# A helical minibinder against a Bacteroidota NUDIX hydrolase

A proline in a loop rich in aspartate and glutamate marked the binding site on this NUDIX hydrolase from Bacteroidota. An 85-residue minibinder faced the loop and its surroundings with helices 1 and 3. All structures and binding effects described here were computed, and none was measured.

Target sequence: MSKNLKYISSLLAVDCLIFGFENQMLKVLLIKRKLEPYQNEWSLMGGFLKREESADESASRVLKELTGLDGVFMEQIKTFSKYDRDPTERVISIVYSSLIDVRKFETLLNQEYEARWFKITEVPDLLFDHAEMVIAGRDHLKKKAALQPILFELLAEKFTLPQIQQLYEEVFEANFDKRNFSRKLLASKLLKKLDEKDKSGSKKGAFYYQLDKQTNHYNFNILLNLAYSQL

Starting binder: ESRLRRELHREIEIFRKARESGDIRRIRRVIKRLKRFKKRVKRAIEREAKGPGGRKSPRYIDLMTIYRNAKQMIKILRYALRQLQ

The predicted pose of the binder on its target:
Amino acid sequence: MSKNLKYISSLLAVDCLIFGFENQMLKVLLIKRKLEPYQNEWSLMGGFLKREESADESASRVLKELTGLDGVFMEQIKTFSKYDRDPTERVISIVYSSLIDVRKFETLLNQEYEARWFKITEVPDLLFDHAEMVIAGRDHLKKKAALQPILFELLAEKFTLPQIQQLYEEVFEANFDKRNFSRKLLASKLLKKLDEKDKSGSKKGAFYYQLDKQTNHYNFNILLNLAYSQL
Amino acid sequence: ESRLRRELHREIEIFRKARESGDIRRIRRVIKRLKRFKKRVKRAIEREAKGPGGRKSPRYIDLMTIYRNAKQMIKILRYALRQLQ
């Protein structure tokens, strides 16, 4: 087929921005490349679409290759298409984000890269425009978490109120009053209190909670108030 | 700057032709050209870091991306030279 040189001919890629929460810190999963021409350079994990793949299918494959996890929901967040983002090839990348429980992640040995978690505030220099992707993903996560109870995907099934508060503070880059945060979160009716306590931090301990999977009703105004009441 | 972005596009085209050529002299010339470009981008980065927004400004981040690409092009051409020699 003859192509008009005025219009684009481009490879399509996906890049996977994977958030985790560990040791009270928001983290992103990065790879260190082992092969030339980008040996020892850090980047997001990505890949080109195969001829018969949709972008969603490519993102699922890349996530599975990187983490071993199946069935993890990924969300397409932005397309990066600047001519100069990759000097070797004309590449358009569709960025996906996912939130995973770091404890379920299992690094597999790989000849092409080494995967590591980085604190979101300590991300190294990245290839291509991947630093801009991290910024875009943080902004998207912040906006989404203000409207939907998505941050619970980063926690164990059972968690304490200080744990979820720390996560909200990391995502919104803010400090919340403990009593006000707890009152608003419990008023949301999103959580079920458990009899079990975590005693690792104090002698009285903190009660465990879990997301109430049976509720069909959310008060999303409380999530918005939770995120922005300290402004 | 917008000017440096337009220059990057030209440098990419020159880089691709040099890489495809397999010509040691041409590749060496393009490496020197890219080093000069990279130096100019670095000076723009230093000026932007002192301005409003500092290292957090959108222009600073864009300039860092341009600089990174220039570095990568040089690295790739040096690798190509090693394979030809």
């Amino acid at each position: 087929m003859s192509k008009n040189l005025k219009y684009i001919s481009s490879l399509l890629a996906v890049d996977c921005l994977i958030f985790g929460f560990e040791n009270q810190m928001l983290k992103v999963l990065l790879i260190k490349r082992k092969l030339e021409p980008y040996q020892n350079e850090w980047s997001l994990m990505g890949g080109f679409l195969k001829r018969e793949e949709s972008a969603d299918e490519s993102a699922s494959r890349v996530l599975k290759e990187l983490t071993g996890l199946d069935g993890v929901f990924m969300e397409q967040i932005k397309t990066f298409s600047k001519y100069d983002r990759d000097p070797t090839e004309r590449v358009i990348s569709i960025v996906y984000s996912s939130l995973i429980d770091v404890r379920k992640f299992e690094t597999l040995l790989n000849q092409e890269y080494e995967a590591r978690w980085f604190k979101i505030t300590e991300v190294p220099d990245l290839l291509f425009d991947h630093a801009e992707m991290v910024i875009a993903g943080r902004d998207h996560l912040k906006k989404k978490a203000a409207l939907q109870p998505i941050l619970f995907e980063l926690l164990a099934e059972k968690f304490t109120l200080p744990q979820i508060q720390q996560l909200y503070e990391e995502v919104f880059e803010a400090n919340f009053d403990k009593r006000n945060f707890s009152r608003k979160l419990l008023a949301s009716k999103l959580l079920k209190k458990l009899d079990e306590k975590d005693k690792s931090g104090s002698k009285k301990g903190a009660f465990y909670y879990q997301l109430d999977k049976q509720t069909n009703h959310y008060n999303f105004n409380i999530l918005l108030n939770l995120a922005y009441s300290q402004l | 700057e917008s000017r440096l972005r337009r220059e990057l596009h030209r440098e990419i085209e020159i880089f691709r032709k040099a890489r495809e050529s397999g010509d040691i002299r041409r590749i060496r010339r393009v490496i020197k050209r890219l080093k000069r470009f990279k130096k100019r981008v670095k000076r723009a980065i230093e000026r932007e870091a002192k301005g409003p927004g500092g290292r957090k400004s959108p222009r600073y981040i864009d300039l860092m991306t341009i600089y990174r690409n220039a570095k990568q092009m040089i690295k790739i051409l040096r690798y190509a030279l090693r394979q030809l020699q």

Each step was compared with the current lead, the best design up to that point. Residues belong to the binder unless labelled as the target's.

## The loop around target P87

Step 1, R5L, came out far behind the starting design in the prediction. R5, on helix 1, had sat near the like-charged target K82, yet with leucine there the binder could not be placed reliably. The starting contacts did not explain the loss.

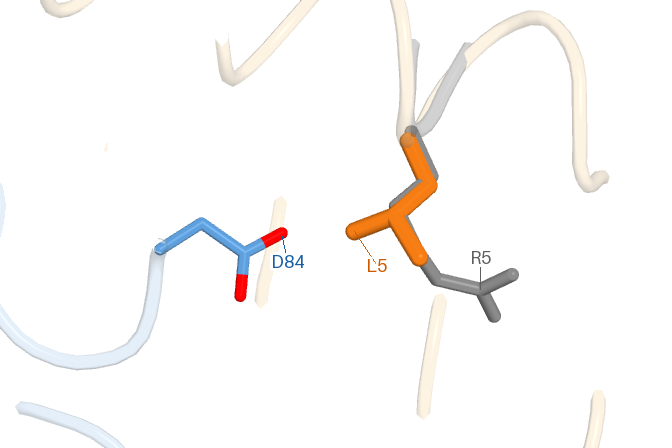
R5L laid onto the earlier pose near target D84, with the old side chain gray, the new one orange and target residues blue. Throughout, dashed lines are the polar contacts of just the one model drawn; a bond that most other predictions lack is treated as absent in the text.

Step 2, L8V+E13D+F15W+R16K, was predicted to impair binding severely. On helix 1, L8 had touched target D84, F15 had touched target T88, and E13 and R16 had hydrogen-bonded to target Y83. R16 had also bonded to the backbone of target D86, P87 and E89. No dependable complex emerged. Lysine may have been unable to reproduce arginine's bonds, though any of the substitutions could have contributed.

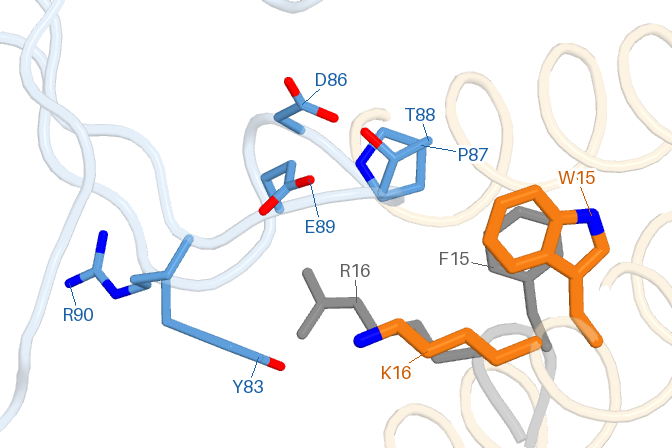
R16K and F15W beside target Y83, D86, P87, T88 and E89.

Step 3, N69Y on helix 3, left predicted affinity about level and was not kept. Tyrosine traded a hydrogen bond to the backbone of target D84 for one to that of target R85, and lay against target R85, P87 and F128. Losses elsewhere, including the salt bridge from R68 to target E41, may have offset this packing.

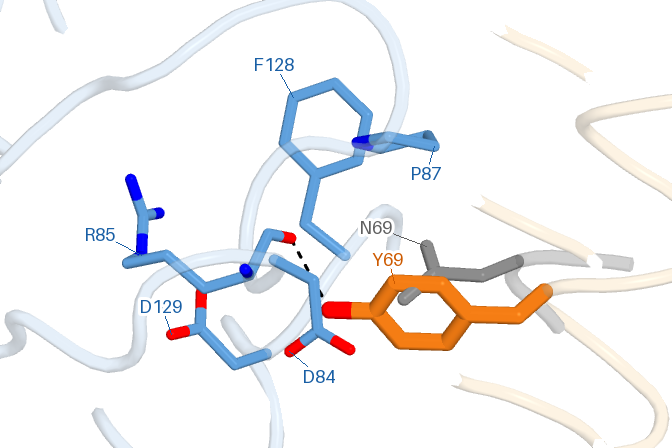
N69Y among target D84, R85, P87 and F128.

With step 4, I12H+T65V+N69D+Q72H, predicted affinity fell steeply. I12 had rested on target D84 and P87, T65 on target D129, and Q72 on target Y38 and L127, but the variant's placement was uncertain. One possible cause was D69, which brought negative charge to an acidic loop and lacked asparagine's hydrogen-bond donor.

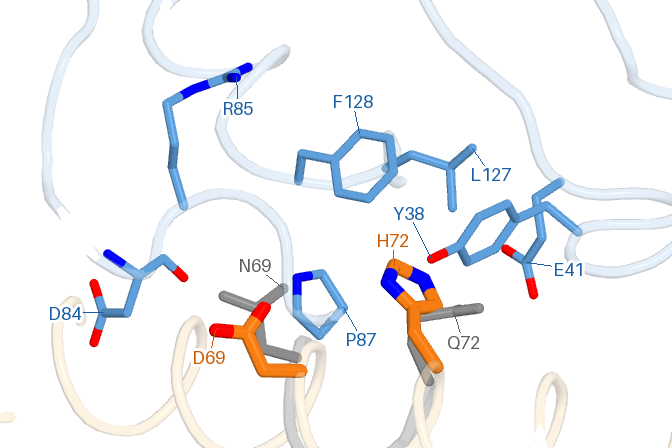
Q72H and N69D with target Y38, D84, P87 and L127.

## Helix 3 and target Y38, L127 and F128

Step 5, K42E+M64K+Q72I, came out ahead in the prediction and became the current lead. Neither position 42 on helix 2 nor position 64 on helix 3 held a lasting target contact, before or after. I72 met target Y38 and L127 as glutamine had, and R82 gained a salt bridge to target E36. Isoleucine plausibly suited its aromatic and aliphatic neighbours better, but its effect was not isolated.

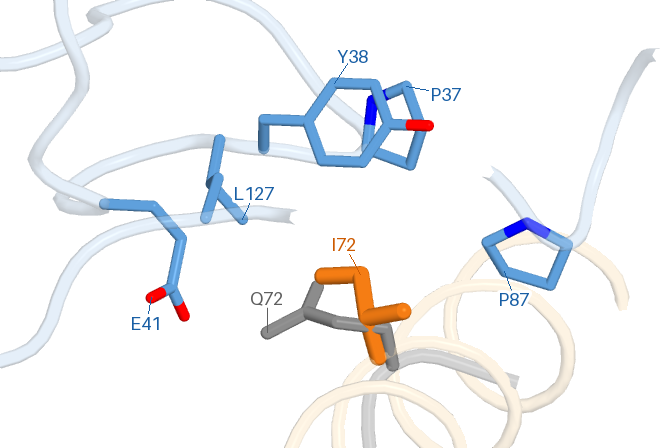
Q72I beside target Y38 and L127.

Step 6, P52K+I61V+T65F+Q83E, made little difference to predicted binding and was dropped. T65 had only grazed target E132, whereas F65 reached target D84, R85, F128 and D129. The shorter V61 drew back from target E132, and positions 52 and 83 stayed off the interface. In this combination, the added aromatic packing brought no net benefit.

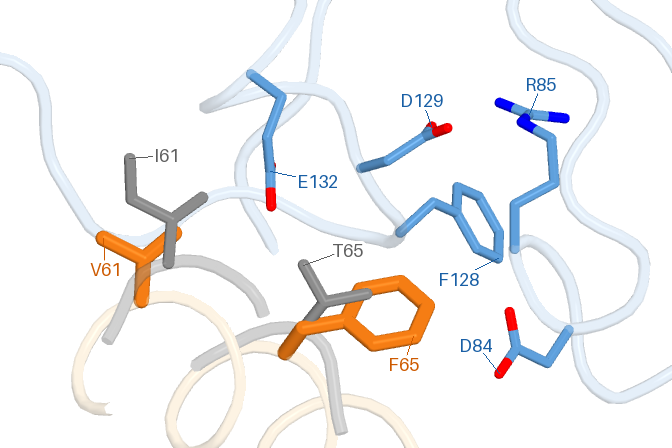
T65F and I61V with target D84, R85, F128, D129 and E132.

Step 7, N69Y again, was predicted to improve binding and was carried forward. As before, the hydrogen bond moved from the backbone of target D84 to that of target R85, and the ring lay against target R85, P87 and F128. Only K42E+M64K+Q72I distinguished this variant from that of step 3, so the tyrosine's value depended on its background. I72, a helical turn away, may have formed a shared nonpolar surface with it.

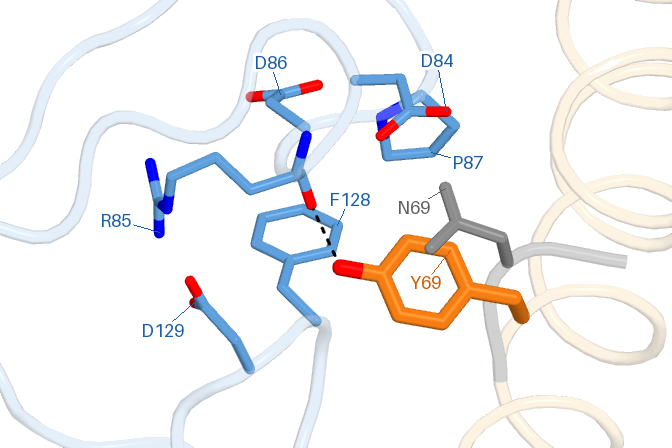
N69Y with target R85, D86, P87, F128 and D129.

## Helix 2 and the surface along target E36 to E41

Step 8, R26L, was about neutral in the prediction and was not retained. Neither side chain at this helix 2 position engaged the target.

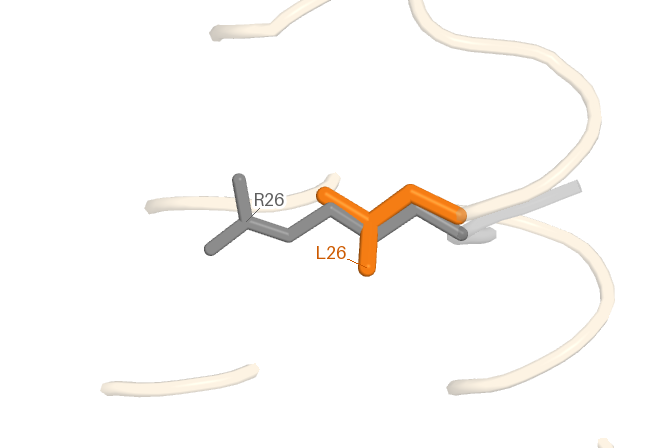
R26L, with no target residue near enough to draw.

Predicted affinity also held steady in step 9, Y79W, and tyrosine stayed. Both rings, late in helix 3, lay against target E36 and P37, suggesting that the larger one had little more to offer.

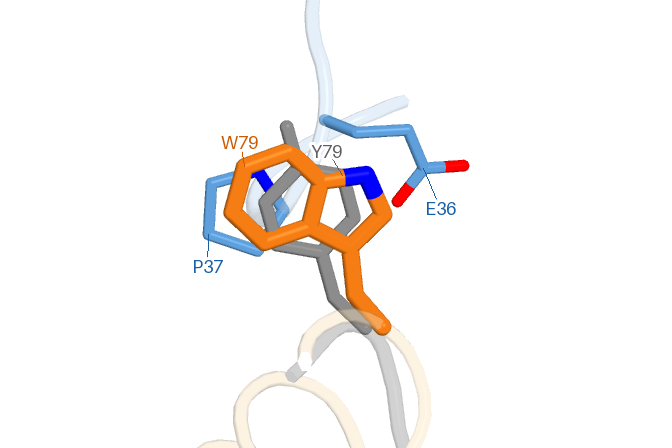
Y79W next to target E36 and P37.

Step 10, E11M+I72G+R78K, was less likely to bind, by the model. Positions 11 and 78 lay outside the interface. I72 had fitted against target Y38, E41 and L127, while glycine merely brushed target Y38 and F128. Lost packing and glycine's weak helix propensity were plausible causes, despite new salt bridges from K64 to target D125 and from K71 to target E41.

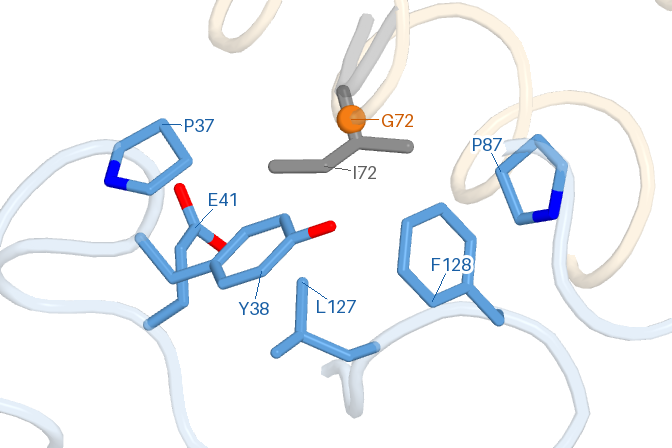
I72G facing target Y38, E41, L127 and F128.

## Helix 1 and the acidic flank at target D125 and E132

Step 11, E13I, roughly tied with the current lead in the prediction and was set aside. By then E13 only skimmed target Y83, and isoleucine made no stable contact, so there was apparently little to lose.

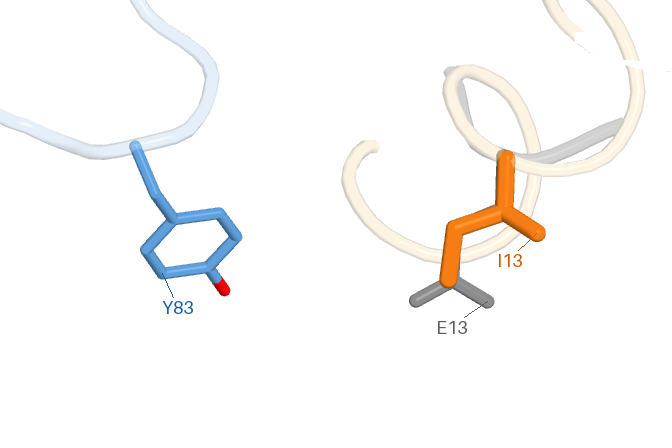
E13I near target Y83.

Step 12, I12Y+F15A+R68W, fell far behind in the prediction. I12 and F15 had both lain against target P87, and R68 had formed a salt bridge with target D125. The variant gave no trustworthy binding geometry. Crowding at position 12 and lost packing at position 15 were possible reasons, inseparable from the effect of the bulky W68.

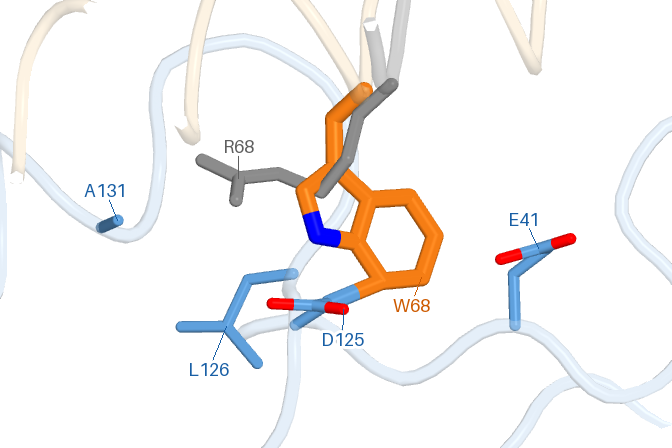
R68W with target E41, D125, L126 and A131.

Step 13, R5Q+R16F+M73W+R82N, was much less likely to bind, by the model. It removed the arginines that paired with target E132 and E36, as well as the one that bonded to the backbone of target D86 and P87. It also enlarged residue 73 against target P87. No reliable pose remained, perhaps partly because so much positive charge was lost opposite an acidic surface.

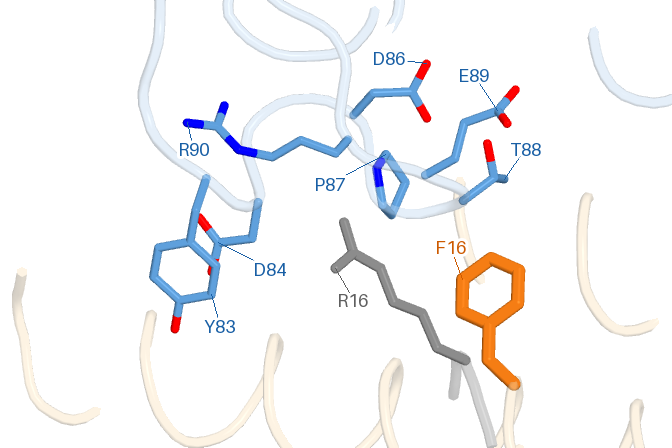
R16F laid onto the earlier pose near target D86, P87 and E89.

Predicted affinity rose with step 14, L4F+E20A+Y67W+R68G, which became the current lead. Positions 4 and 20 had no persistent target contact, and W67 only just reached target D125. G68 gave up the salt bridge to that aspartate, but K64 took it over, and Y69 gained a hydrogen bond to the backbone of target D129. Removing the long arginine may have let helix 3 settle differently, although no substitution could be credited alone.

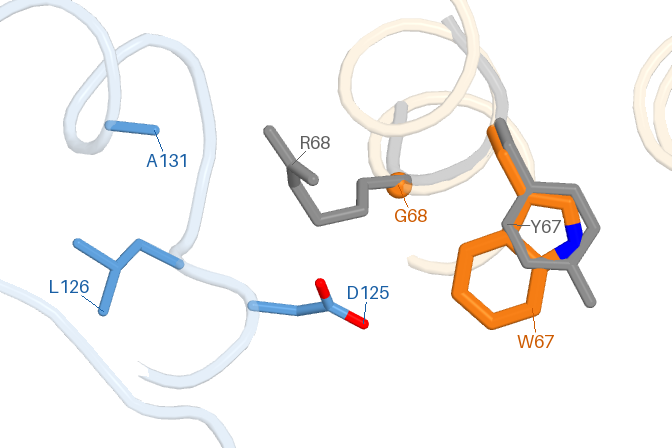
R68G and Y67W beside target D125, L126 and A131.

Step 15, D62E on helix 3, left predicted binding essentially unchanged and was not adopted. D62 had sat near the like-charged target E132, and glutamate had no consistent contact, suggesting that any repulsion there cost little.

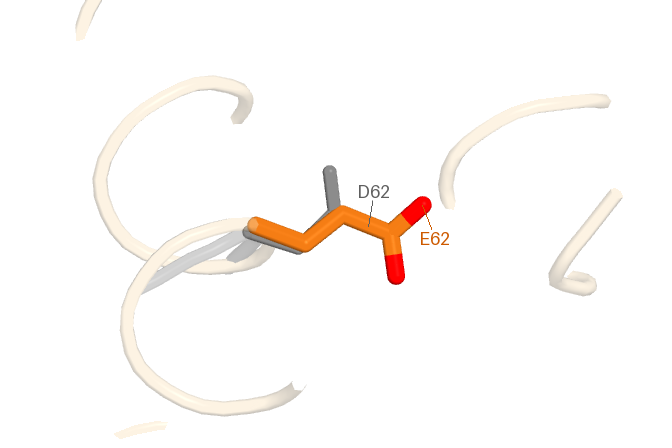
D62E, with no target residue within drawing range.

## The middle of helix 3

Step 16, A20E+K64M+Y69N+I72Q, was predicted to impair binding greatly. All four substitutions restored starting residues. M64 lost the salt bridge to target D125, and N69 returned to the backbone of target D84 without the ring's packing. Q72 kept the same neighbours and added a hydrogen bond to target E41. The result was consistent with K64, Y69 and I72 mattering as a group.

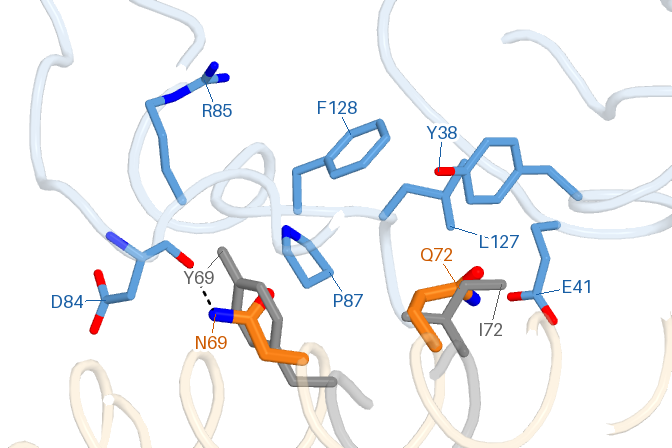
I72Q and Y69N among target Y38, E41, R85, P87 and F128.

In step 17, E46K+K71R+I72L, predicted affinity fell sharply. Position 46 on helix 2 stayed clear of the target, and R71 preserved the salt bridge to target E41. L72 still met target Y38 and L127 but exchanged target E41 for F128. Meanwhile, I12 lost contact with target P87 and I76 with target Y38. Leucine's different branching may have shifted the fit, though it was not tested alone.

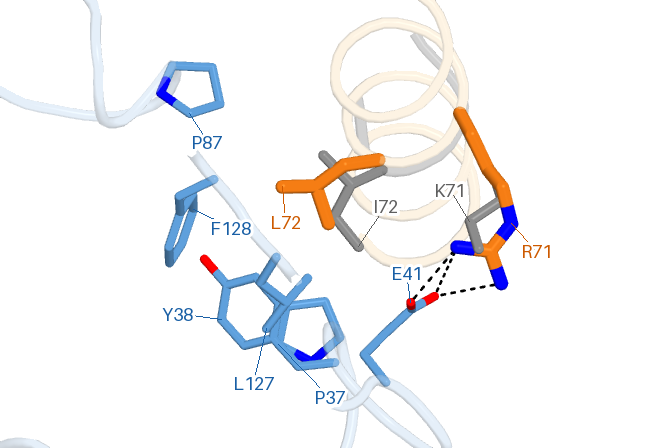
I72L and K71R with target Y38, E41, L127 and F128.

## The whole interface

The best design came from step 14 and stood far ahead of the start in the prediction. It carried L4F+E20A+K42E+M64K+Y67W+R68G+N69Y+Q72I.

Final binder: ESRFRRELHREIEIFRKARASGDIRRIRRVIKRLKRFKKRVERAIEREAKGPGGRKSPRYIDLKTIWGYAKIMIKILRYALRQLQ

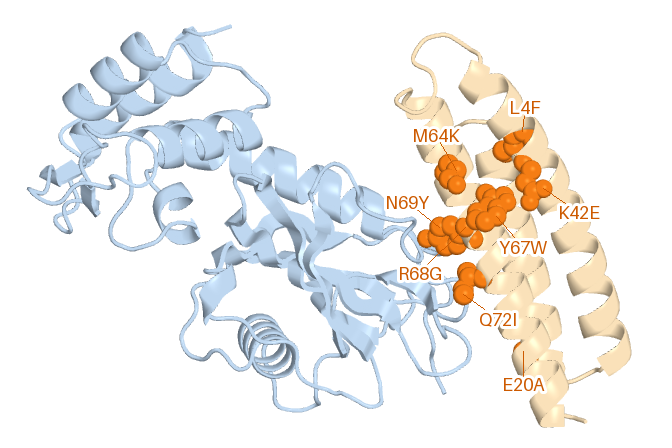
The final complex, with the target pale blue, the binder pale orange and side chains that differ from the start as orange spheres.

The predictions favored nonpolar packing around target P87, supplied by I12, F15, M73 and Y69, with R16 donating hydrogen bonds to the loop's backbone. They favored isoleucine at position 72, against target Y38 and L127, together with tyrosine at position 69, which combined ring packing with bonds to the target's backbone. I76 and an aromatic residue at position 79 extended this surface over target P37. Around it, positive side chains met the target's acids: R5 with target E132, K64 with target D125, K71 and K75 with target E41, and R82 with target E36.

The predictions disfavored leucine at position 5, and combinations that replaced I12, F15 or R16, put aspartate at position 69, or exchanged I72 for glycine, glutamine or leucine. The single substitutions tried at positions 13, 26, 62 and 79 were tolerated but offered no clear predicted gain.